Designing a minibinder for a Massilia PEP-CTERM protein

The target was a PEP-CTERM sorting domain-containing protein from unclassified Massilia, or possibly one domain of it.

Target sequence: MRSFLKTLVLATAFAGSSAFAGTLTTQLHVDNGFVAYLSTSDTETGTAFGAGNNWGAGYVNTATLQAGQDYYLHIFAYDQGGIAGMLGQLSIDDEQHVFANGSQFLMTNAIHWKGNNSGFNGVYGDLTELGGNGAAPWGWQNVSSDTQWIWAGNADLNNQAYFSTKISAVRPAADVPEPASLALLGLGLVGLGLKRRRKA

Starting binder: MRVIETVRLADNIRLEVLETPPPGVRIIRVSPDDAPDDDRDAIIVVVDDDGNINVSVGDSGGELTLAEAERAVADYIESKRR

All structures and binding effects described here were computed, and none was measured.

1. The first round made the binder replacements P22E/A42E/N54Q. The old residues only grazed the target: loop residue P22 at Y162, and strand residues A42 and N54 at N53 and A48, respectively. The variant came out ahead in the prediction and became the template, the design on which further replacements were made. In a shifted pose, E22 hydrogen-bonded to target T45 and lay against F76, E42 bonded to target Q80 and made a backbone hydrogen bond with N53, and Q54 rested on target A48. Longer polar side chains probably reached partners the short ones could not, though their separate effects are unknown.

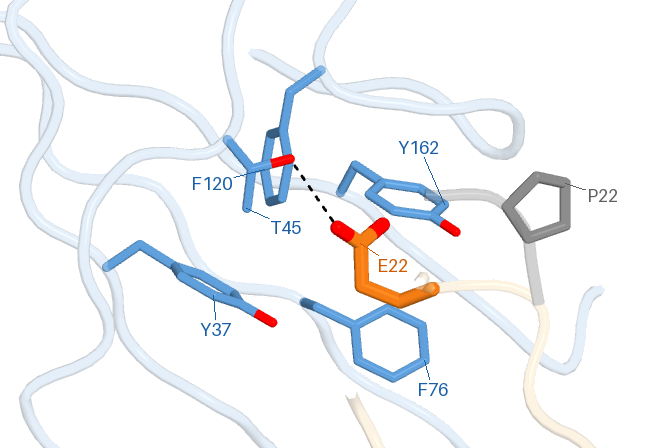
P22E near target T45, F76 and Y162, with the old binder laid onto the new pose, the old side chain gray, the new one orange and target residues blue. Each close-up shows one of several predicted models, with close polar atoms joined by dashes; a bond that most other predictions lack is treated as absent in the text.

2. Next came M1I/P21H/V55Y/S56F. In the binder's loops, M1 touched target Y78, and P21 touched F76 and Q160. On the last binder strand, V55 covered target A48, F49 and G50, while S56 had no lasting contact. This was a better predicted binder and became the template. I1 lay against target Y78 and Q80, and H21 against Q160. Y55 had no stable partner, but F56 took over the target strand from A48 to A51, whose small residues plausibly leave room for a flat ring. Binder Q54 also gained a hydrogen bond to the backbone of target A48, and E42 now bonded to target N53 through its side chain.

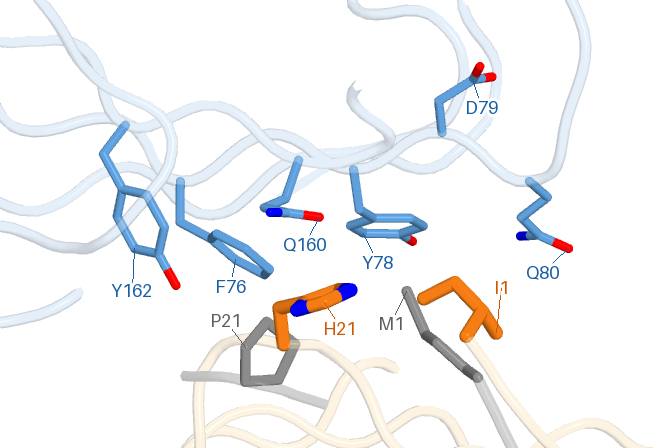
P21H and M1I beside target F76, Y78, Q80 and Q160.

3. F56V/G62F changed the ring covering target A48 to A51 and a loop glycine that brushed target N61. The variant ranked far worse and was dropped. The pose moved, and neither new residue held a contact. Valine was probably too short to cover the strand, although G62F may share the blame.

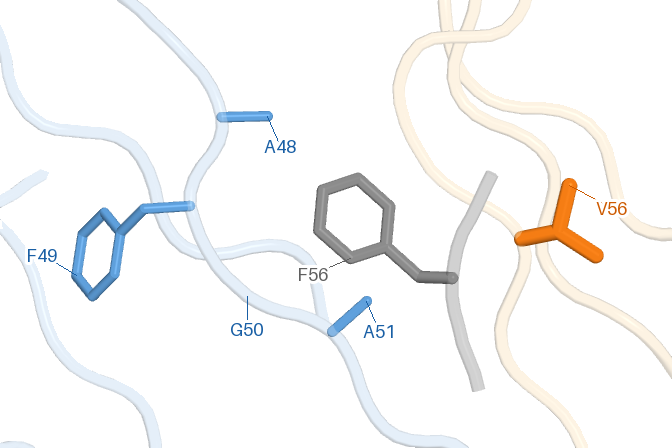
F56V beside target A48, F49, G50 and A51.

4. In V25I/V46A/F56I/G61E, strand residue V25 had touched target V35 and F76, and V46 target V35 and A48. F56 covered the same target strand as before, and loop residue G61 grazed target A51, Y59 and N61. The combination underperformed badly in silico and was discarded. No reliable pose emerged, so new contacts could not be read. Shrinking both V46 and F56 may have removed too much nonpolar surface.

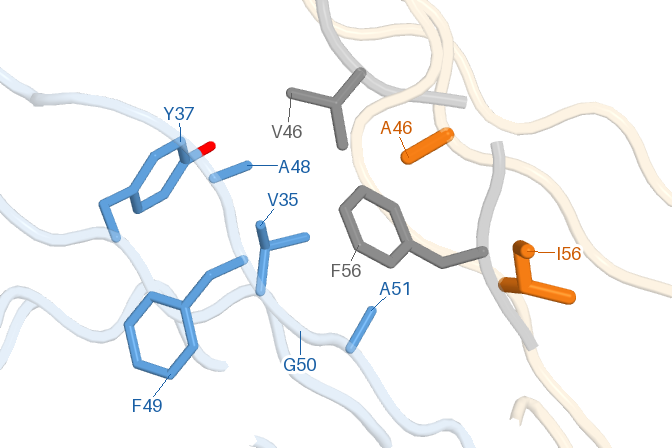
F56I and V46A, laid onto the earlier pose, near target V35 and A48 to A51.

5. This round tested I1R/I44L/V46A/G61L. I1 had rested on target Y78 and Q80, strand residue I44 on A51, and V46 on V35 and A48, while G61 lay lightly by target Y59. The variant came out far behind in the prediction, with no dependable pose, and the template stayed. A charge at position 1 and a cavity at 46 are possible causes, but neither was tested alone.

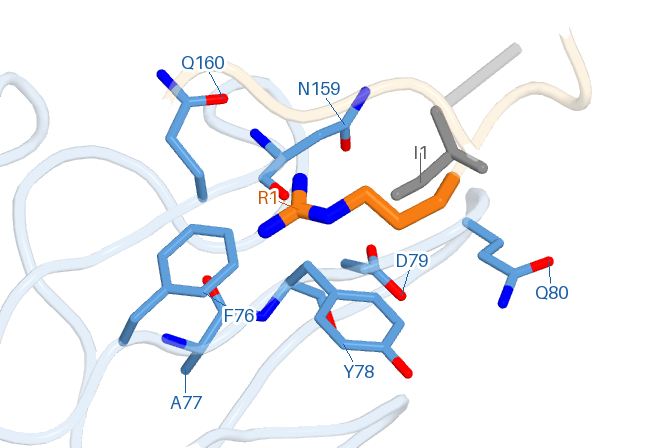
I1R, laid onto the earlier pose, near target F76, Y78 and Q80.

6. E22L/I27V/Q54V/V57A altered residues across the interface. E22 now lay on target F76 and Y162, hydrogen-bonding to the latter, and Q54 bonded to the backbone of target A48. Strand residues I27 and V57 touched target Y78 and A51/G52, respectively. The set was expected to hurt severely and was not kept, and its pose was uncertain. Leucine and valine side chains cannot form hydrogen bonds, and the other replacements shortened nonpolar contacts, so several losses may have added up.

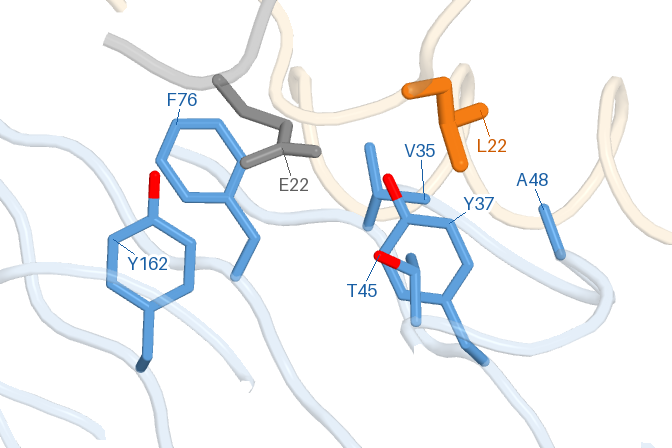
E22L, laid onto the earlier pose, near target T45, F76 and Y162.

7. Before R29I/E42D/I44L/F56Y, strand residues R29 and E42 hydrogen-bonded to target Q80 and N53, respectively, I44 touched target A51, and F56 covered A48 to A51. The result was a much poorer predicted binder, without a trustworthy pose, and was set aside. Keeping an acid at 42 and a ring at 56 was not enough. Reach and shape may matter at those positions, though isoleucine also could not replace the bond made by R29.

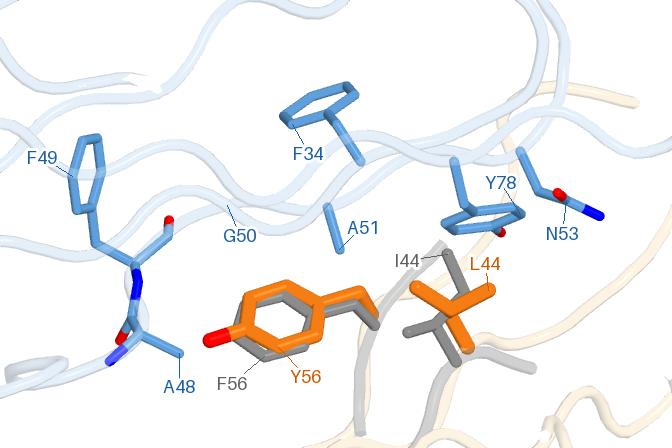
F56Y and I44L near target A48 to A51, N53 and Y78.

8. H21F/R29E/E42Q replaced the histidine lying on target Q160 and the residues bonded to target Q80 and N53. It ranked worse, so the template was retained. Yet F21 spread over target S118, Q160 and Y162, and Q42 bonded to both N53 and Q80 of the target. E29 only grazed Q80, and binder V57 lost target A51. Those losses may have outweighed the gains, but the contacts give no clear explanation.

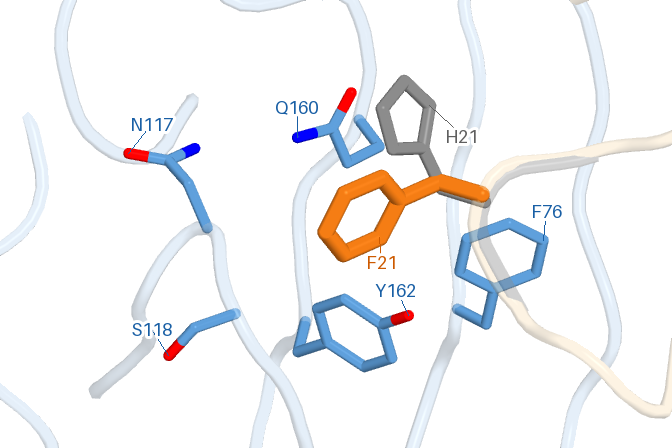
H21F beside target S118, Q160 and Y162.

9. In H21S/E42Y/V46L, the old residues met target Q160, N53 and V35/A48, respectively. The variant fell far behind in the prediction and was dropped. In a shifted pose, S21 hydrogen-bonded to target Q160 and Y162, Y42 lay on Q80 with its backbone bonded to N53, and L46 touched only V35. Binder Q54 lost its bond to target A48, and I1 lost target Q80. The larger residues may have displaced the binder, at a cost the new bonds did not repay.

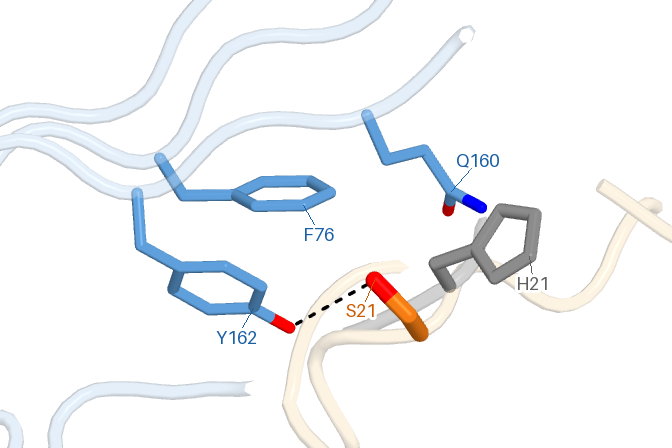
H21S beside target F76, Q160 and Y162.

10. E22I/V25I/Q54R changed the residues hydrogen-bonded to target Y162 and A48, along with the valine against target V35 and F76. It was a far poorer predicted binder and was not carried forward. No pose could be assigned with confidence. As in round 6, positions 22 and 54 changed together, and disturbing both polar contacts is a plausible cause.

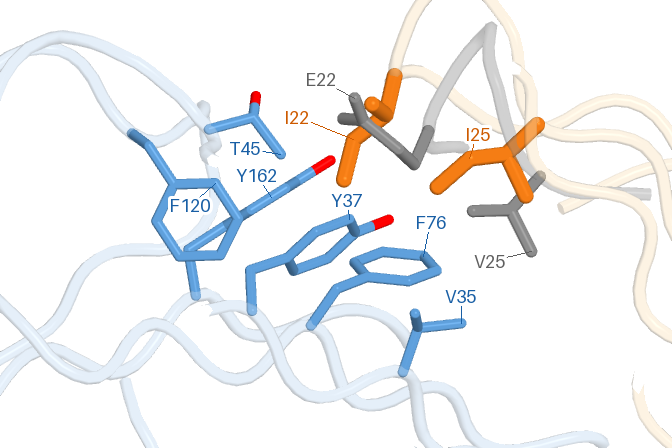
E22I and V25I near target V35, F76 and Y162.

11. The next set was H21Q/V25Y/R29N/E42I. H21 had touched target Q160 and V25 target V35 and F76, while R29 and E42 bonded to target Q80 and N53. This design underperformed heavily in silico, leaving the template unchanged. Q21 added hydrogen bonds with target N117 and Q160, but Y25 kept only F76, N29 scarcely reached Q80, and I42 had no lasting partner. Binder V57 again lost target A51. The weakened strand contacts probably outweighed the loop's gains.

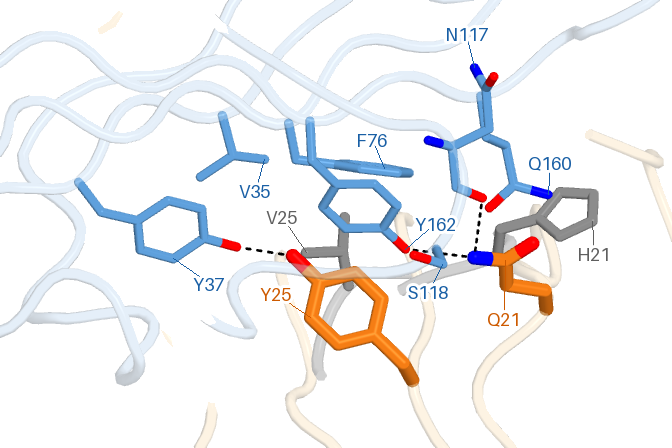
H21Q and V25Y near target V35, F76, N117 and Q160.

12. E22Q/I44R/Q54F replaced the glutamate on target F76 and Y162, the isoleucine on A51, and the glutamine bonded to the A48 backbone. The variant ranked much worse, gave no credible pose and was discarded. Arginine may have fitted poorly against a small nonpolar residue, and phenylalanine could not supply the glutamine's hydrogen bond.

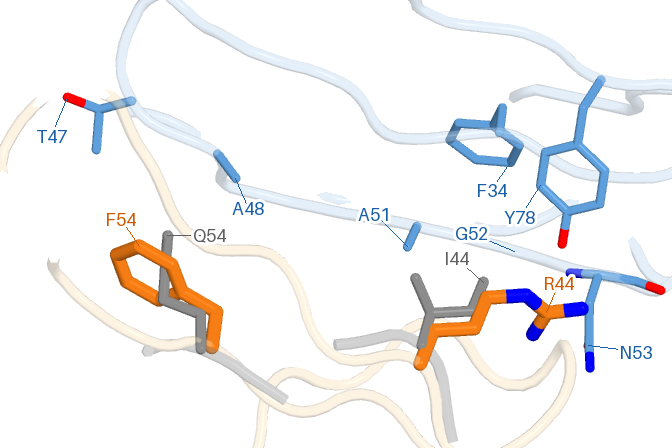
I44R and Q54F, laid onto the earlier pose, near target A48, A51 and N53.

13. Q54M/G61R changed the same glutamine, bonded to target A48, and the loop glycine skimming target A51, Y59 and N61. The pair was expected to hurt greatly and was not kept. M54 still lay against A48 but made no hydrogen bond, R61 found no stable partner, and binder V57 lost target A51. Either the missing amide or the loss of a flexible glycine could account for this.

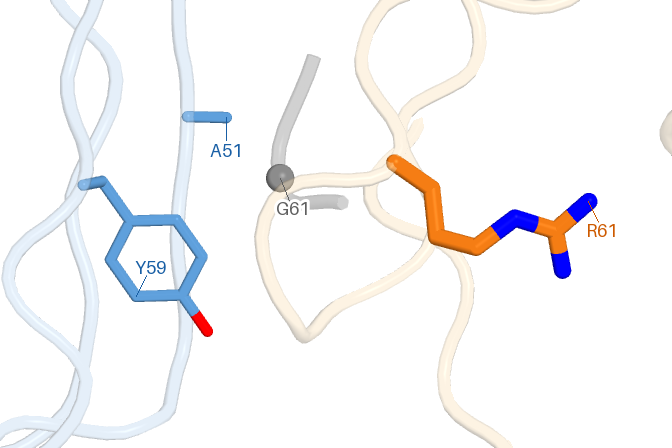
G61R near target A51 and Y59.

14. In V57I/A72R, V57 had rested on target A51 and G52, whereas A72, in the binder's helix, had no lasting target contact. The variant outperformed the template in silico and replaced it. I57 itself only grazed A51, and R72 made no stable contact. However, the backbone of binder G58 now hydrogen-bonded to target N53 and Y59, and that of binder D59 to target N53. The benefit therefore seems indirect, perhaps from a better seated loop, and cannot be assigned to either replacement alone.

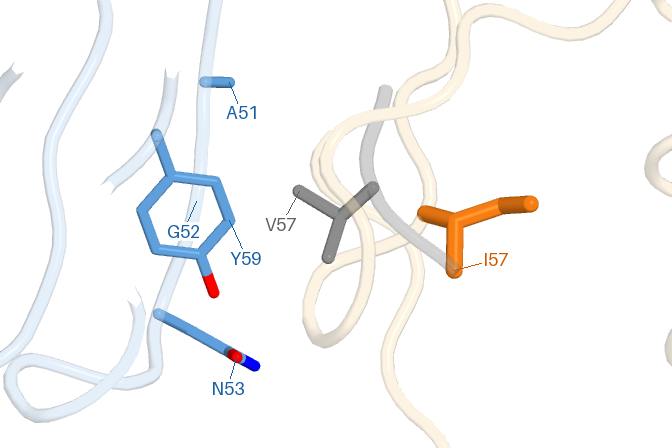
V57I beside target A51, G52, N53 and Y59.

15. H21N/E22P/F56I was made on this template. Here H21 lay on target S118, Q160 and Y162, E22 lay on F76 and Y162, and both hydrogen-bonded to Y162. F56 covered target F49 to A51. The variant came out far behind in the prediction, with no reliable pose, and was dropped. It probably weakened the loop contacts and the strand cover together.

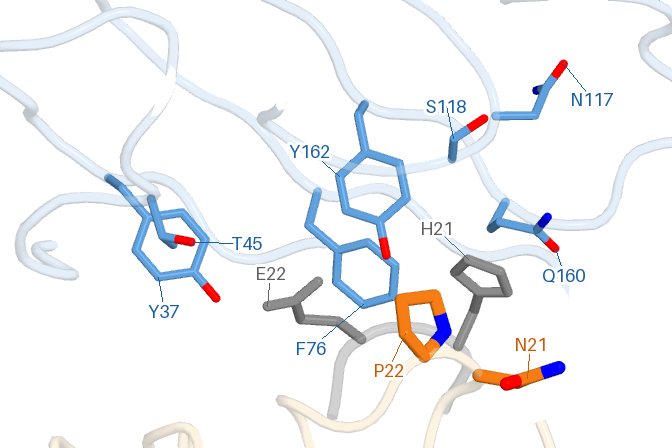
H21N and E22P, laid onto the earlier pose, near target F76, S118, Q160 and Y162.

The best design was that of round 14, carrying M1I/P21H/P22E/A42E/N54Q/V55Y/S56F/V57I/A72R. It was a far better predicted binder than the start, with a confidently modelled interface.

Final binder: IRVIETVRLADNIRLEVLETHEPGVRIIRVSPDDAPDDDRDEIIVVVDDDGNIQYFIGDSGGELTLAEAERRVADYIESKRR

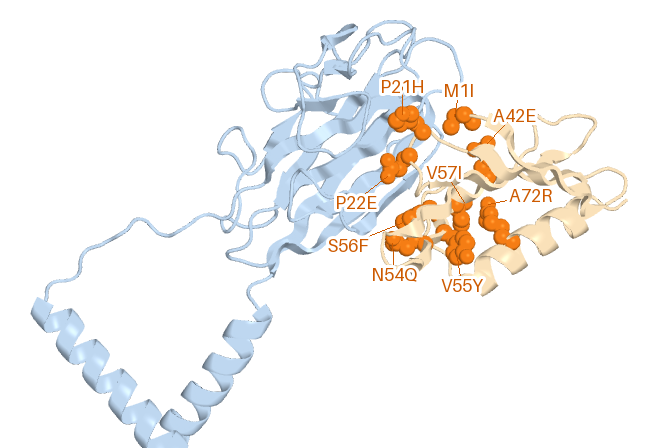
The whole final complex, with the target pale blue, the binder pale orange and side chains that differ from the start as orange spheres.

The predictions favor nonpolar cover of the target's strands: phenylalanine at binder position 56 over target F49 to A51, isoleucine at 44 over A51 and G52, valines at 25 and 46 against V35, and isoleucines at 1 and 27 against Y78. Around these, they favor polar side chains with enough reach: binder H21 and E22 at target Y162, E42 at target N53, and Q54 at the backbone of target A48. The backbone of binder residues 58 and 59 adds bonds to target N53 and Y59.

The predictions argue against shrinking F56 or V46, placing charge at 1 or 44, removing the hydrogen-bonding groups at 22, 42 or 54, and enlarging binder G61 or G62. Extra contacts at position 21 did not rescue designs that lost contacts elsewhere. Because replacements always came in groups, each of these preferences remains an inference.